Engineer: The target is CcdB, the toxin of a type II toxin-antitoxin system from Providencia.

Target sequence: MQFIVYEYKRVSHYKMFVDVQSDIVNTPGRRMVIPLIESHNLSEKVSHSLFPVVNINGNDYRVMTTELTSVSETVMGKVTSDICTDADTIKNAINLMFWGV

Starting minibinder: GDEEIEALLLSLARRYGLEGPQDVITVAESAVATVLERRGDEQGEDSEESQRRRLREFRRLARRIRRVMQRIVARQQ

Co-folded model of the target and the binder:
């Protein structure tokens, strides 16, 4: 579901990812997602426009927009948060990555 | 090779405005992690052995990335 944050079901460099695929776009068995890393892994100088900060259960993460990819639904684990309030920020980062605007 | 990794690191730094060496490393390691996760996902191989193999490969590439970045920093001094 769009803007829901999930844990990976397996050992991964990434703990969590956010689903960014529109709910009206059907791709059986797969979703387009962006992985999240803890915010301390990137300095404050790194673009907040391209790599936004989101808060998940009291902790800050960077949206690694350049790592947008598809995943099998089978690796989508426990729901950890709904960040739909960050939707415009994430959409703007995706637009910046693809269109430069 | 190491020359290809260097080209990647310099490209990431320029393309995404990454000024700190650690930021370049973080973005590069994230890119490697994404490729390896996708490869495992596409193959459907999520056994414990497959996961350990991918983790070893990630660690090997991460060490190489860090070593190459250190060389870049040393030359720019």
């Amino acid at each position: 579901m769009q803007f829901i944050v999930y844990e990976y079901k397996r050992v991964s460099h990434y703990k969590m990812f956010v689903d960014v695929q529109s709910d009206i776009v059907n791709t059986p068995g797969r979703r387009m997602v962006i992985p999240l890393i803890e915010s301390h892994n990137l300095s404050e100088k790194v673009s907040h426009s391209l790599f936004p900060v989101v808060n998940i259960n009291g902790n800050d993460y960077r949206v690694m927009t350049t790592e947008l990819t598809s995943v099998s639904e089978t690796v989508m684990g426990k729901v950890t948060s709904d960040i739909c309030t960050d939707a415009d920020t994430i959409k703007n980062a995706i637009n910046l990555m693809f269109w430069g605007v | 090779g190491d020359e290809e990794i260097e080209a990647l690191l310099l490209s990431l730094a320029r393309r995404y405005g990454l000024e700190g060496p650690q930021d370049v490393i973080t973005v590069a390691e994230s890119a490697v992690a994404t490729v390896l996760e996708r490869r495992g996902d596409e193959q459907g191989e999520d056994s414990e052995e497959s996961q350990r193999r991918r983790l070893r490969e990630f660690r090997r590439l991460a060490r190489r990335i860090r070593r190459v970045m250190q060389r870049i920093v040393a030359r720019q001094q």

Analyst: Every structure and binding effect here is computed rather than measured.

Engineer: What does Asp23Gly/Arg38Gln do to the starting binder?

Analyst: It scores far below the start, which remains our template. In the binder's second helix, Asp23 hydrogen-bonds to the side chain and backbone of target Ser43 and rests against Leu42 and Val46, while Arg38 bonds to target Thr69. The variant has no reliable pose, and either change could be responsible.

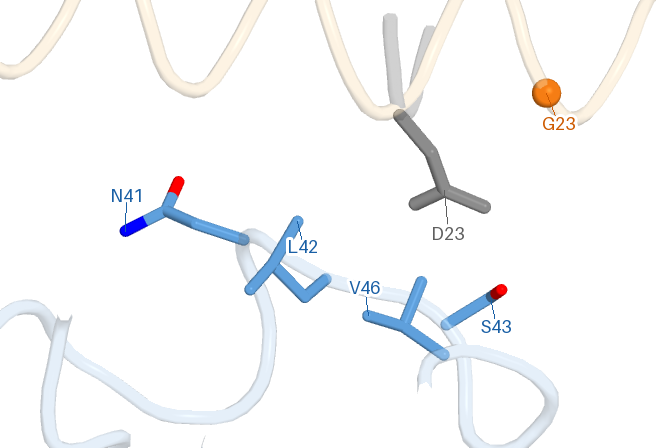
Asp23Gly, overlaid on the template's pose near target Leu42, Ser43 and Val46, with the old side chain gray, the new orange and target residues blue. In every panel, a dashed line is a polar contact in that particular model; the text goes by what most predictions agree on, which may be fewer bonds.

Engineer: And Ala31Val/Arg38Glu, in the same helix?

Analyst: Predicted affinity is far lower. Ala31 only grazes target Tyr14 and Glu67. Glutamate at 38 reverses the charge near target Thr69 and Arg30, but with two changes and no dependable pose, the cause stays open.

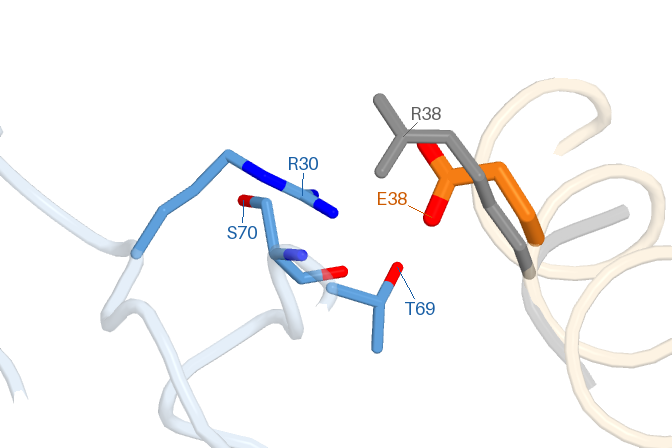
Arg38Glu near target Arg30, Thr69 and Ser70.

Engineer: How about Val27Ser/Asp41Phe?

Analyst: This ranks far worse, with no convincing placement on the target. Val27 lightly touches target Leu42 and Met64. Asp41 makes a salt bridge with target Arg30 and a hydrogen bond to the Ser72 backbone. Phenylalanine can make neither, though the serine may also contribute.

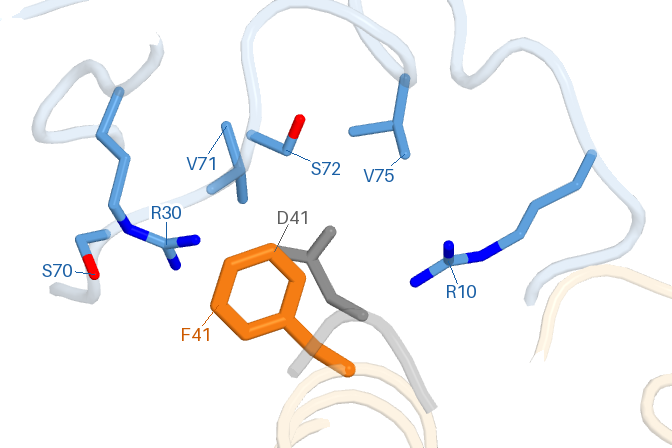
Asp41Phe, overlaid on the template's pose near target Arg10, Arg30 and Ser72.

Engineer: What about Asp41Lys alone?

Analyst: It is predicted to weaken binding sharply, and the pose becomes uncertain. Lysine puts a positive charge where aspartate paired with target Arg30, with target Arg10 also nearby. I infer that this basic patch favors an acidic partner.

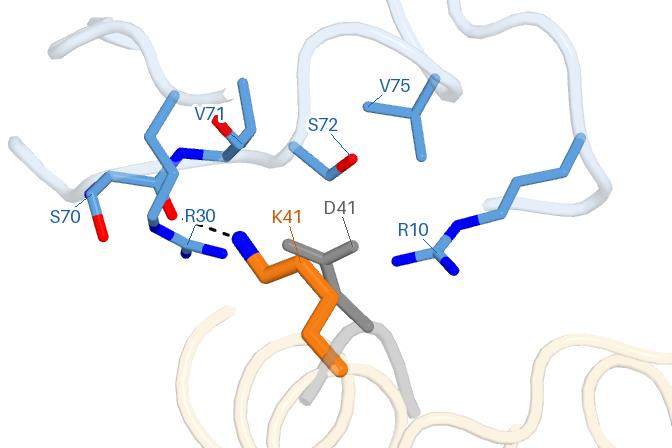
Asp41Lys near target Arg10, Arg30 and Ser72.

Engineer: What happens with Glu19Gln, in the loop before the second helix?

Analyst: The variant scores far below the template and has no trustworthy pose. Glu19 only brushes target Lys45. Losing its attraction to that lysine may matter, but so faint a contact doesn't explain the size of the drop.

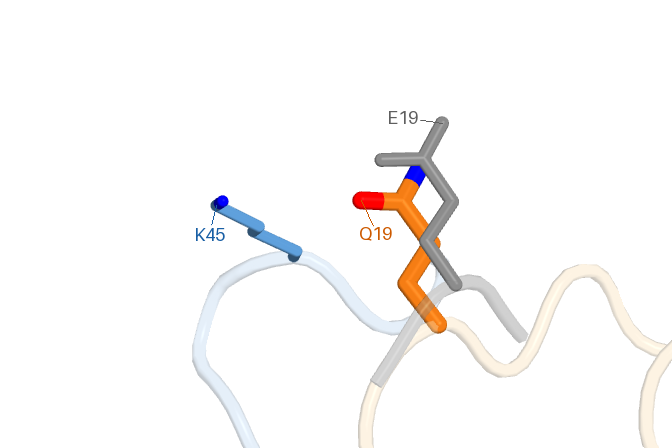
Glu19Gln near target Lys45.

Engineer: And Phe58Tyr, in the third helix?

Analyst: It ranks about level, so the template stays. Both rings lie against target His13, and tyrosine adds a hydrogen bond to it. That bond may merely replace one the histidine could make with water.

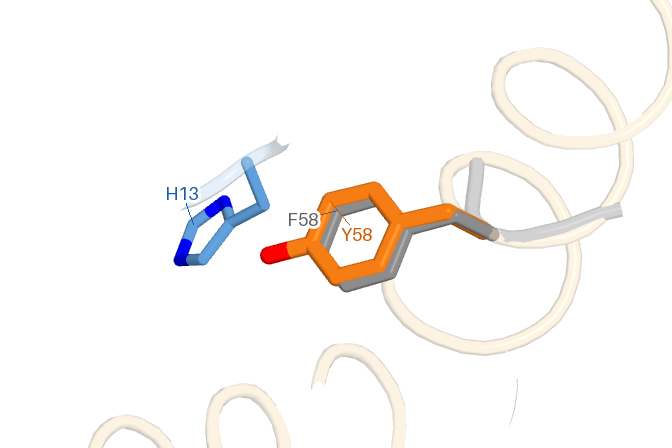
Phe58Tyr beside target His13.

Engineer: How does Asp41Arg/Arg54Met fare?

Analyst: Predicted affinity is lower. Arg41 lies against target Val75, giving up the links to Arg30 and Ser72. In the third helix, Met54 removes a positive charge near target Arg10 and just grazes Val11. Any relief from repulsion seems too small to offset losing the aspartate.

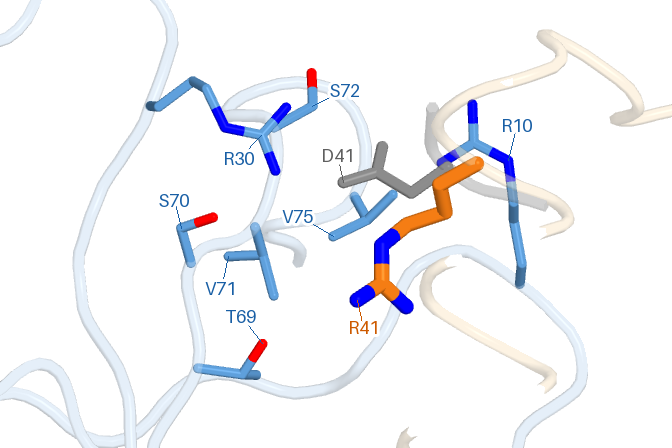
Asp41Arg near target Arg10, Arg30, Ser72 and Val75.

Engineer: What does Asp23Thr do?

Analyst: It is predicted to diminish binding greatly, leaving no reliable pose. Threonine can hydrogen-bond, but it is neutral and branches close to the backbone. It probably cannot reproduce the way aspartate's carboxylate holds target Ser43.

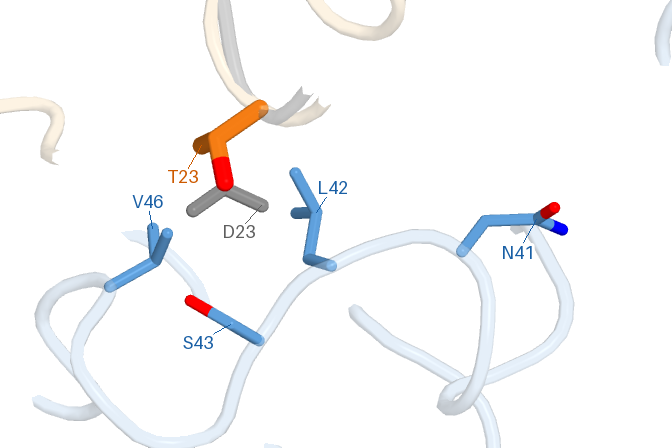
Asp23Thr, overlaid on the template's pose near target Leu42, Ser43 and Val46.

Engineer: And Ala31His/Val35Ala, both in the second helix?

Analyst: The pair is predicted to boost binding and becomes the template. His31 settles against target Glu67, which alanine hardly reached. Position 35 has no lasting target contact either way, although alanine generally suits a helix better than valine. Either change could supply the gain.

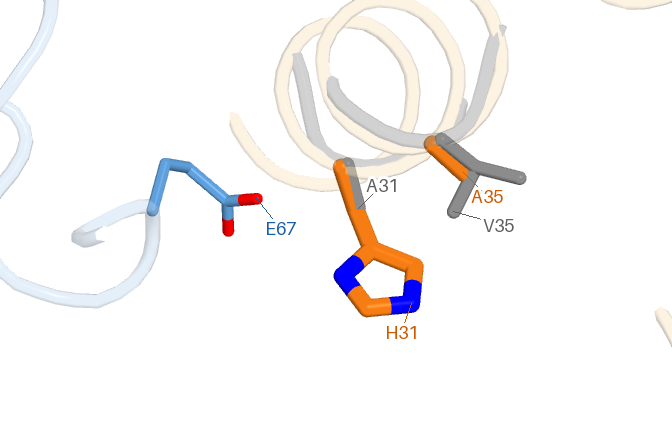
Ala31His/Val35Ala, with target Glu67.

Engineer: On that template, what about Ala33Glu?

Analyst: It ranks worse. Glutamate keeps alanine's packing against target His13 and Tyr14 and adds hydrogen bonds to Ser12 and the His13 backbone, while binder Thr34 loses its packing against target Glu67. The new bonds may not repay the cost of partly burying a charge.

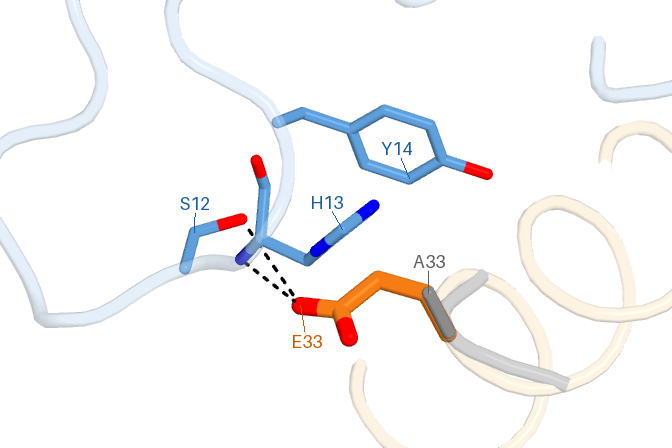
Ala33Glu beside target Ser12, His13 and Tyr14.

Engineer: How does Thr34Phe/Asp41His compare?

Analyst: It scores far below the template. Thr34 hydrogen-bonds to target Tyr14 and Glu67, whereas phenylalanine only packs against Tyr14 and Pro35. His41 scarcely reaches target Arg10 and loses the links to Arg30 and Ser72. The salt bridge from binder Glu19 to target Lys45 also goes, as does the bond from binder Glu37 to target Ser12. Both changes remove polar pairings, so I can't apportion the loss.

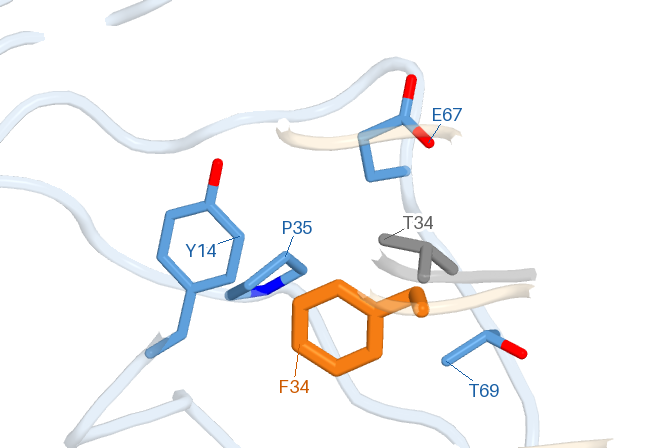
Thr34Phe among target Tyr14, Pro35, Glu67 and Thr69.

Engineer: And His31Arg/Val68Ile?

Analyst: Predicted affinity is about unchanged, and the template stands. Arginine keeps the packing against target Glu67 and adds a salt bridge, but binder Thr34 loses its hydrogen bond to that glutamate, so the effects may cancel. Position 68, in the third helix, makes no persistent target contact.

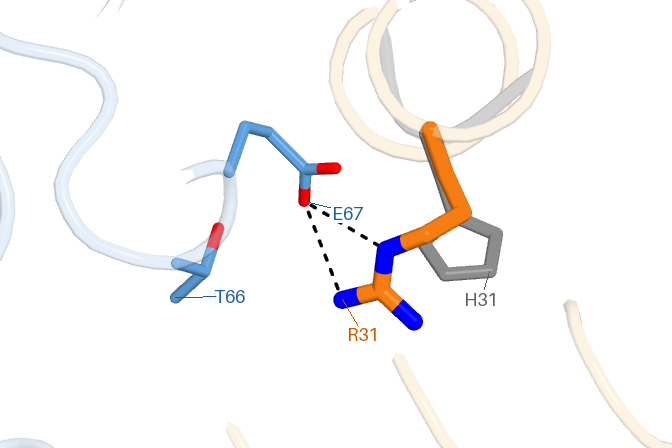
His31Arg near target Thr66 and Glu67.

Engineer: What comes of Gly20Glu/Ser50Ala?

Analyst: This is predicted to strengthen binding, and both changes enter the template. Glycine had no stable contact from the loop, whereas Glu20 forms a salt bridge with target Lys45. Binder Ser30 loses its packing against target Tyr14. The bridge is a plausible source of the gain, but Ala50, though it has no steady target contact, might stabilize the third helix.

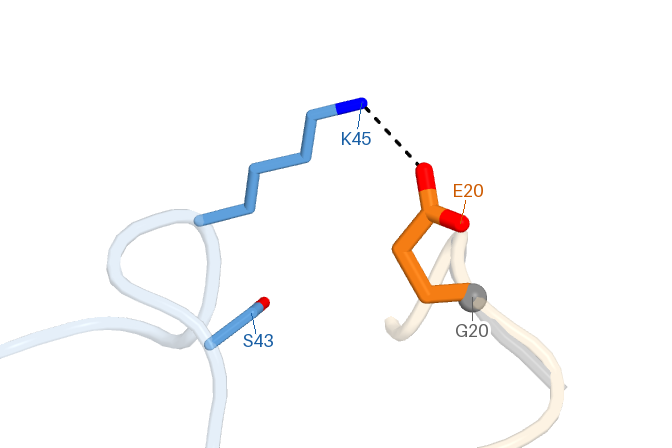
Gly20Glu near target Ser43 and Lys45.

Engineer: What about Phe58Ile?

Analyst: It ranks better and becomes the template. Isoleucine only skims target His13, where phenylalanine packed against it. Binder Glu37 gains a bond to the His13 backbone and packing against Ser12, though it loses a bond to target Tyr8. Binder Ser30 regains its packing against target Tyr14, while Ala33 loses its own, and Thr34 loses its bond to target Glu67. Removing the ring perhaps lets the second helix sit more comfortably against this target loop.

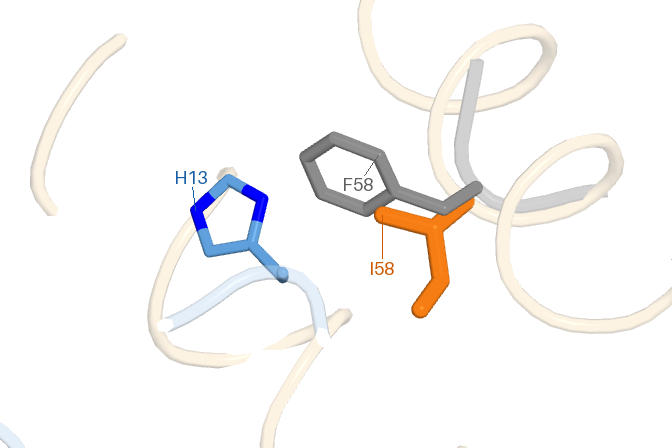
Phe58Ile beside target His13.

Engineer: And Ser30Ala/Ala33Leu?

Analyst: Predicted affinity is much lower. Ala30 retains the backbone bond and packing with target Tyr14, and Leu33 still meets His13. The losses are elsewhere: binder Glu37 swaps its bond to the target's His13 backbone for one to Arg10, and binder Gln51 and Leu55 stop packing against target Arg10 and His13, respectively. Leucine's bulk may displace this loop, but the missing serine hydroxyl could also matter.

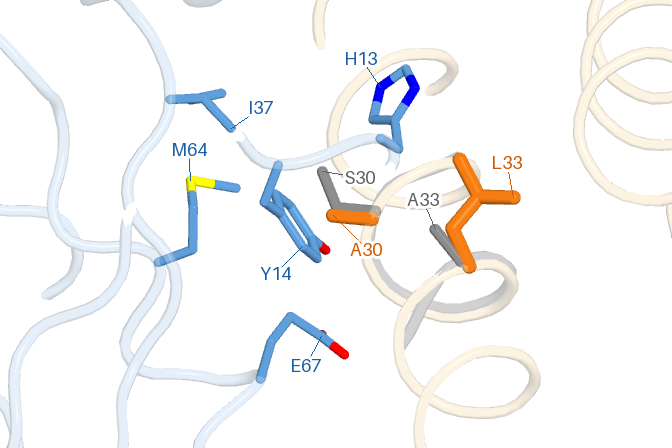
Ser30Ala/Ala33Leu near target His13, Tyr14, Met64 and Glu67.

Engineer: How does Arg38Thr/Leu55Tyr do?

Analyst: It scores about the same, so neither change is kept. Arg38 by now only brushes target Thr69 and Ser70, and threonine hydrogen-bonds to Thr69. In the third helix, Tyr55 keeps leucine's contact with target Val11 but trades His13 for Ser12. Arginine at 38 therefore looks dispensable in this setting.

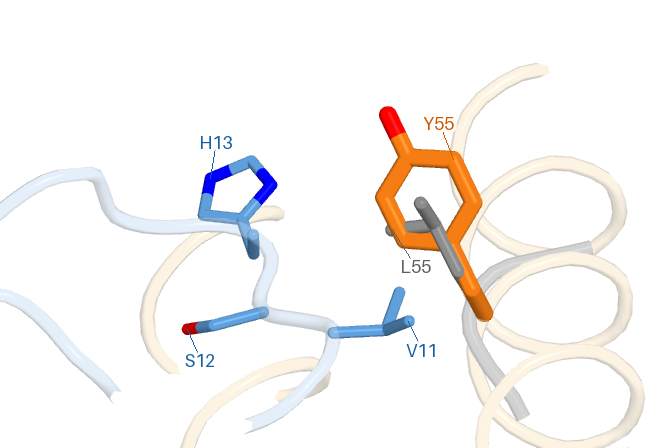
Leu55Tyr beside target Val11, Ser12 and His13.

Engineer: And Ala33Gly/Glu37Lys?

Analyst: The pair is predicted to weaken binding markedly. Glycine nearly loses contact with target His13 and tends to loosen helices. Lys37 lies against target Tyr8, without glutamate's bonds to Ser12 and the His13 backbone. Binder Asp41 also loses its bridge to target Arg30. Charge reversal near the target's arginines is a likely contributor, though it isn't isolated.

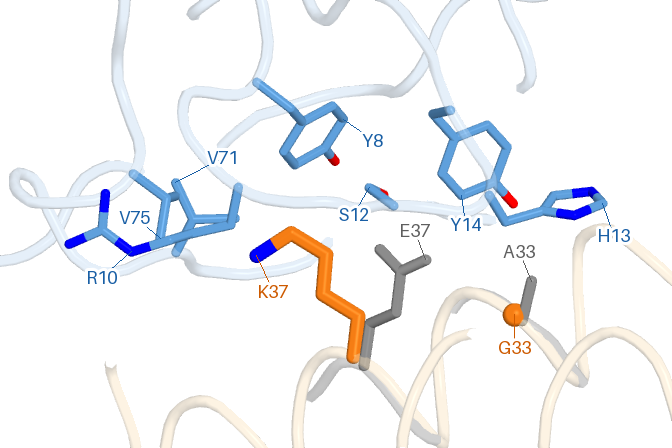
Glu37Lys/Ala33Gly near target Tyr8, Arg10, Ser12 and His13.

Engineer: Which design is best overall?

Analyst: The template carrying Gly20Glu/Ala31His/Val35Ala/Ser50Ala/Phe58Ile. It ranks far better than the start, with a confidently predicted interface.

Final sequence: GDEEIEALLLSLARRYGLEEPQDVITVAESHVATALERRGDEQGEDSEEAQRRRLREIRRLARRIRRVMQRIVARQQ

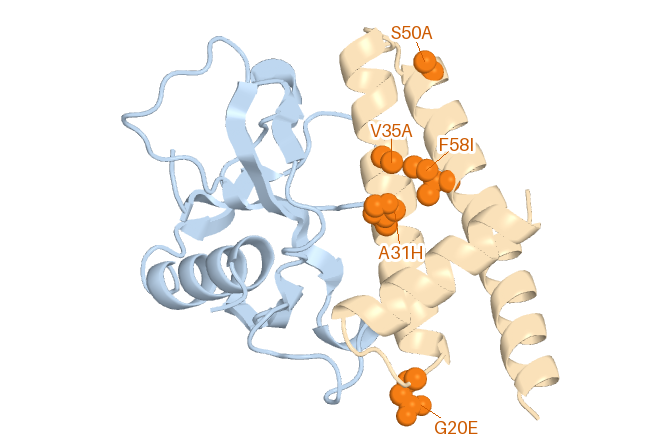
The whole final complex, with the target pale blue, the binder pale orange and side chains that differ from the start as orange spheres.

Engineer: What does this target want from a binder?

Analyst: The predictions favor acidic side chains along the binder's second helix and the loop before it: Asp23 at target Ser43, Asp41 between target Arg10 and Arg30, Glu37 at target Ser12 and His13, and Glu19 and Glu20 near target Lys45. Single changes support Asp23, Asp41 and Glu19, while the evidence for the others comes from pairs.

Between these, the modelled interface uses small polar residues: Thr26 bonds to the backbone of target Asn41, and Ser30 and Thr34 engage target Tyr14. Histidine or arginine at 31 suits target Glu67. Larger hydrophobic residues pack on either side, with Tyr16 against target Leu50, Leu18 against target Val46, and Leu55 against target Val11 and His13.

Near target His13, the predictions prefer alanine at binder position 33 and isoleucine over an aromatic ring at 58. They argue against removing or reversing the key negative charges, and against lengthening the side chain at 33, even when that adds hydrogen bonds.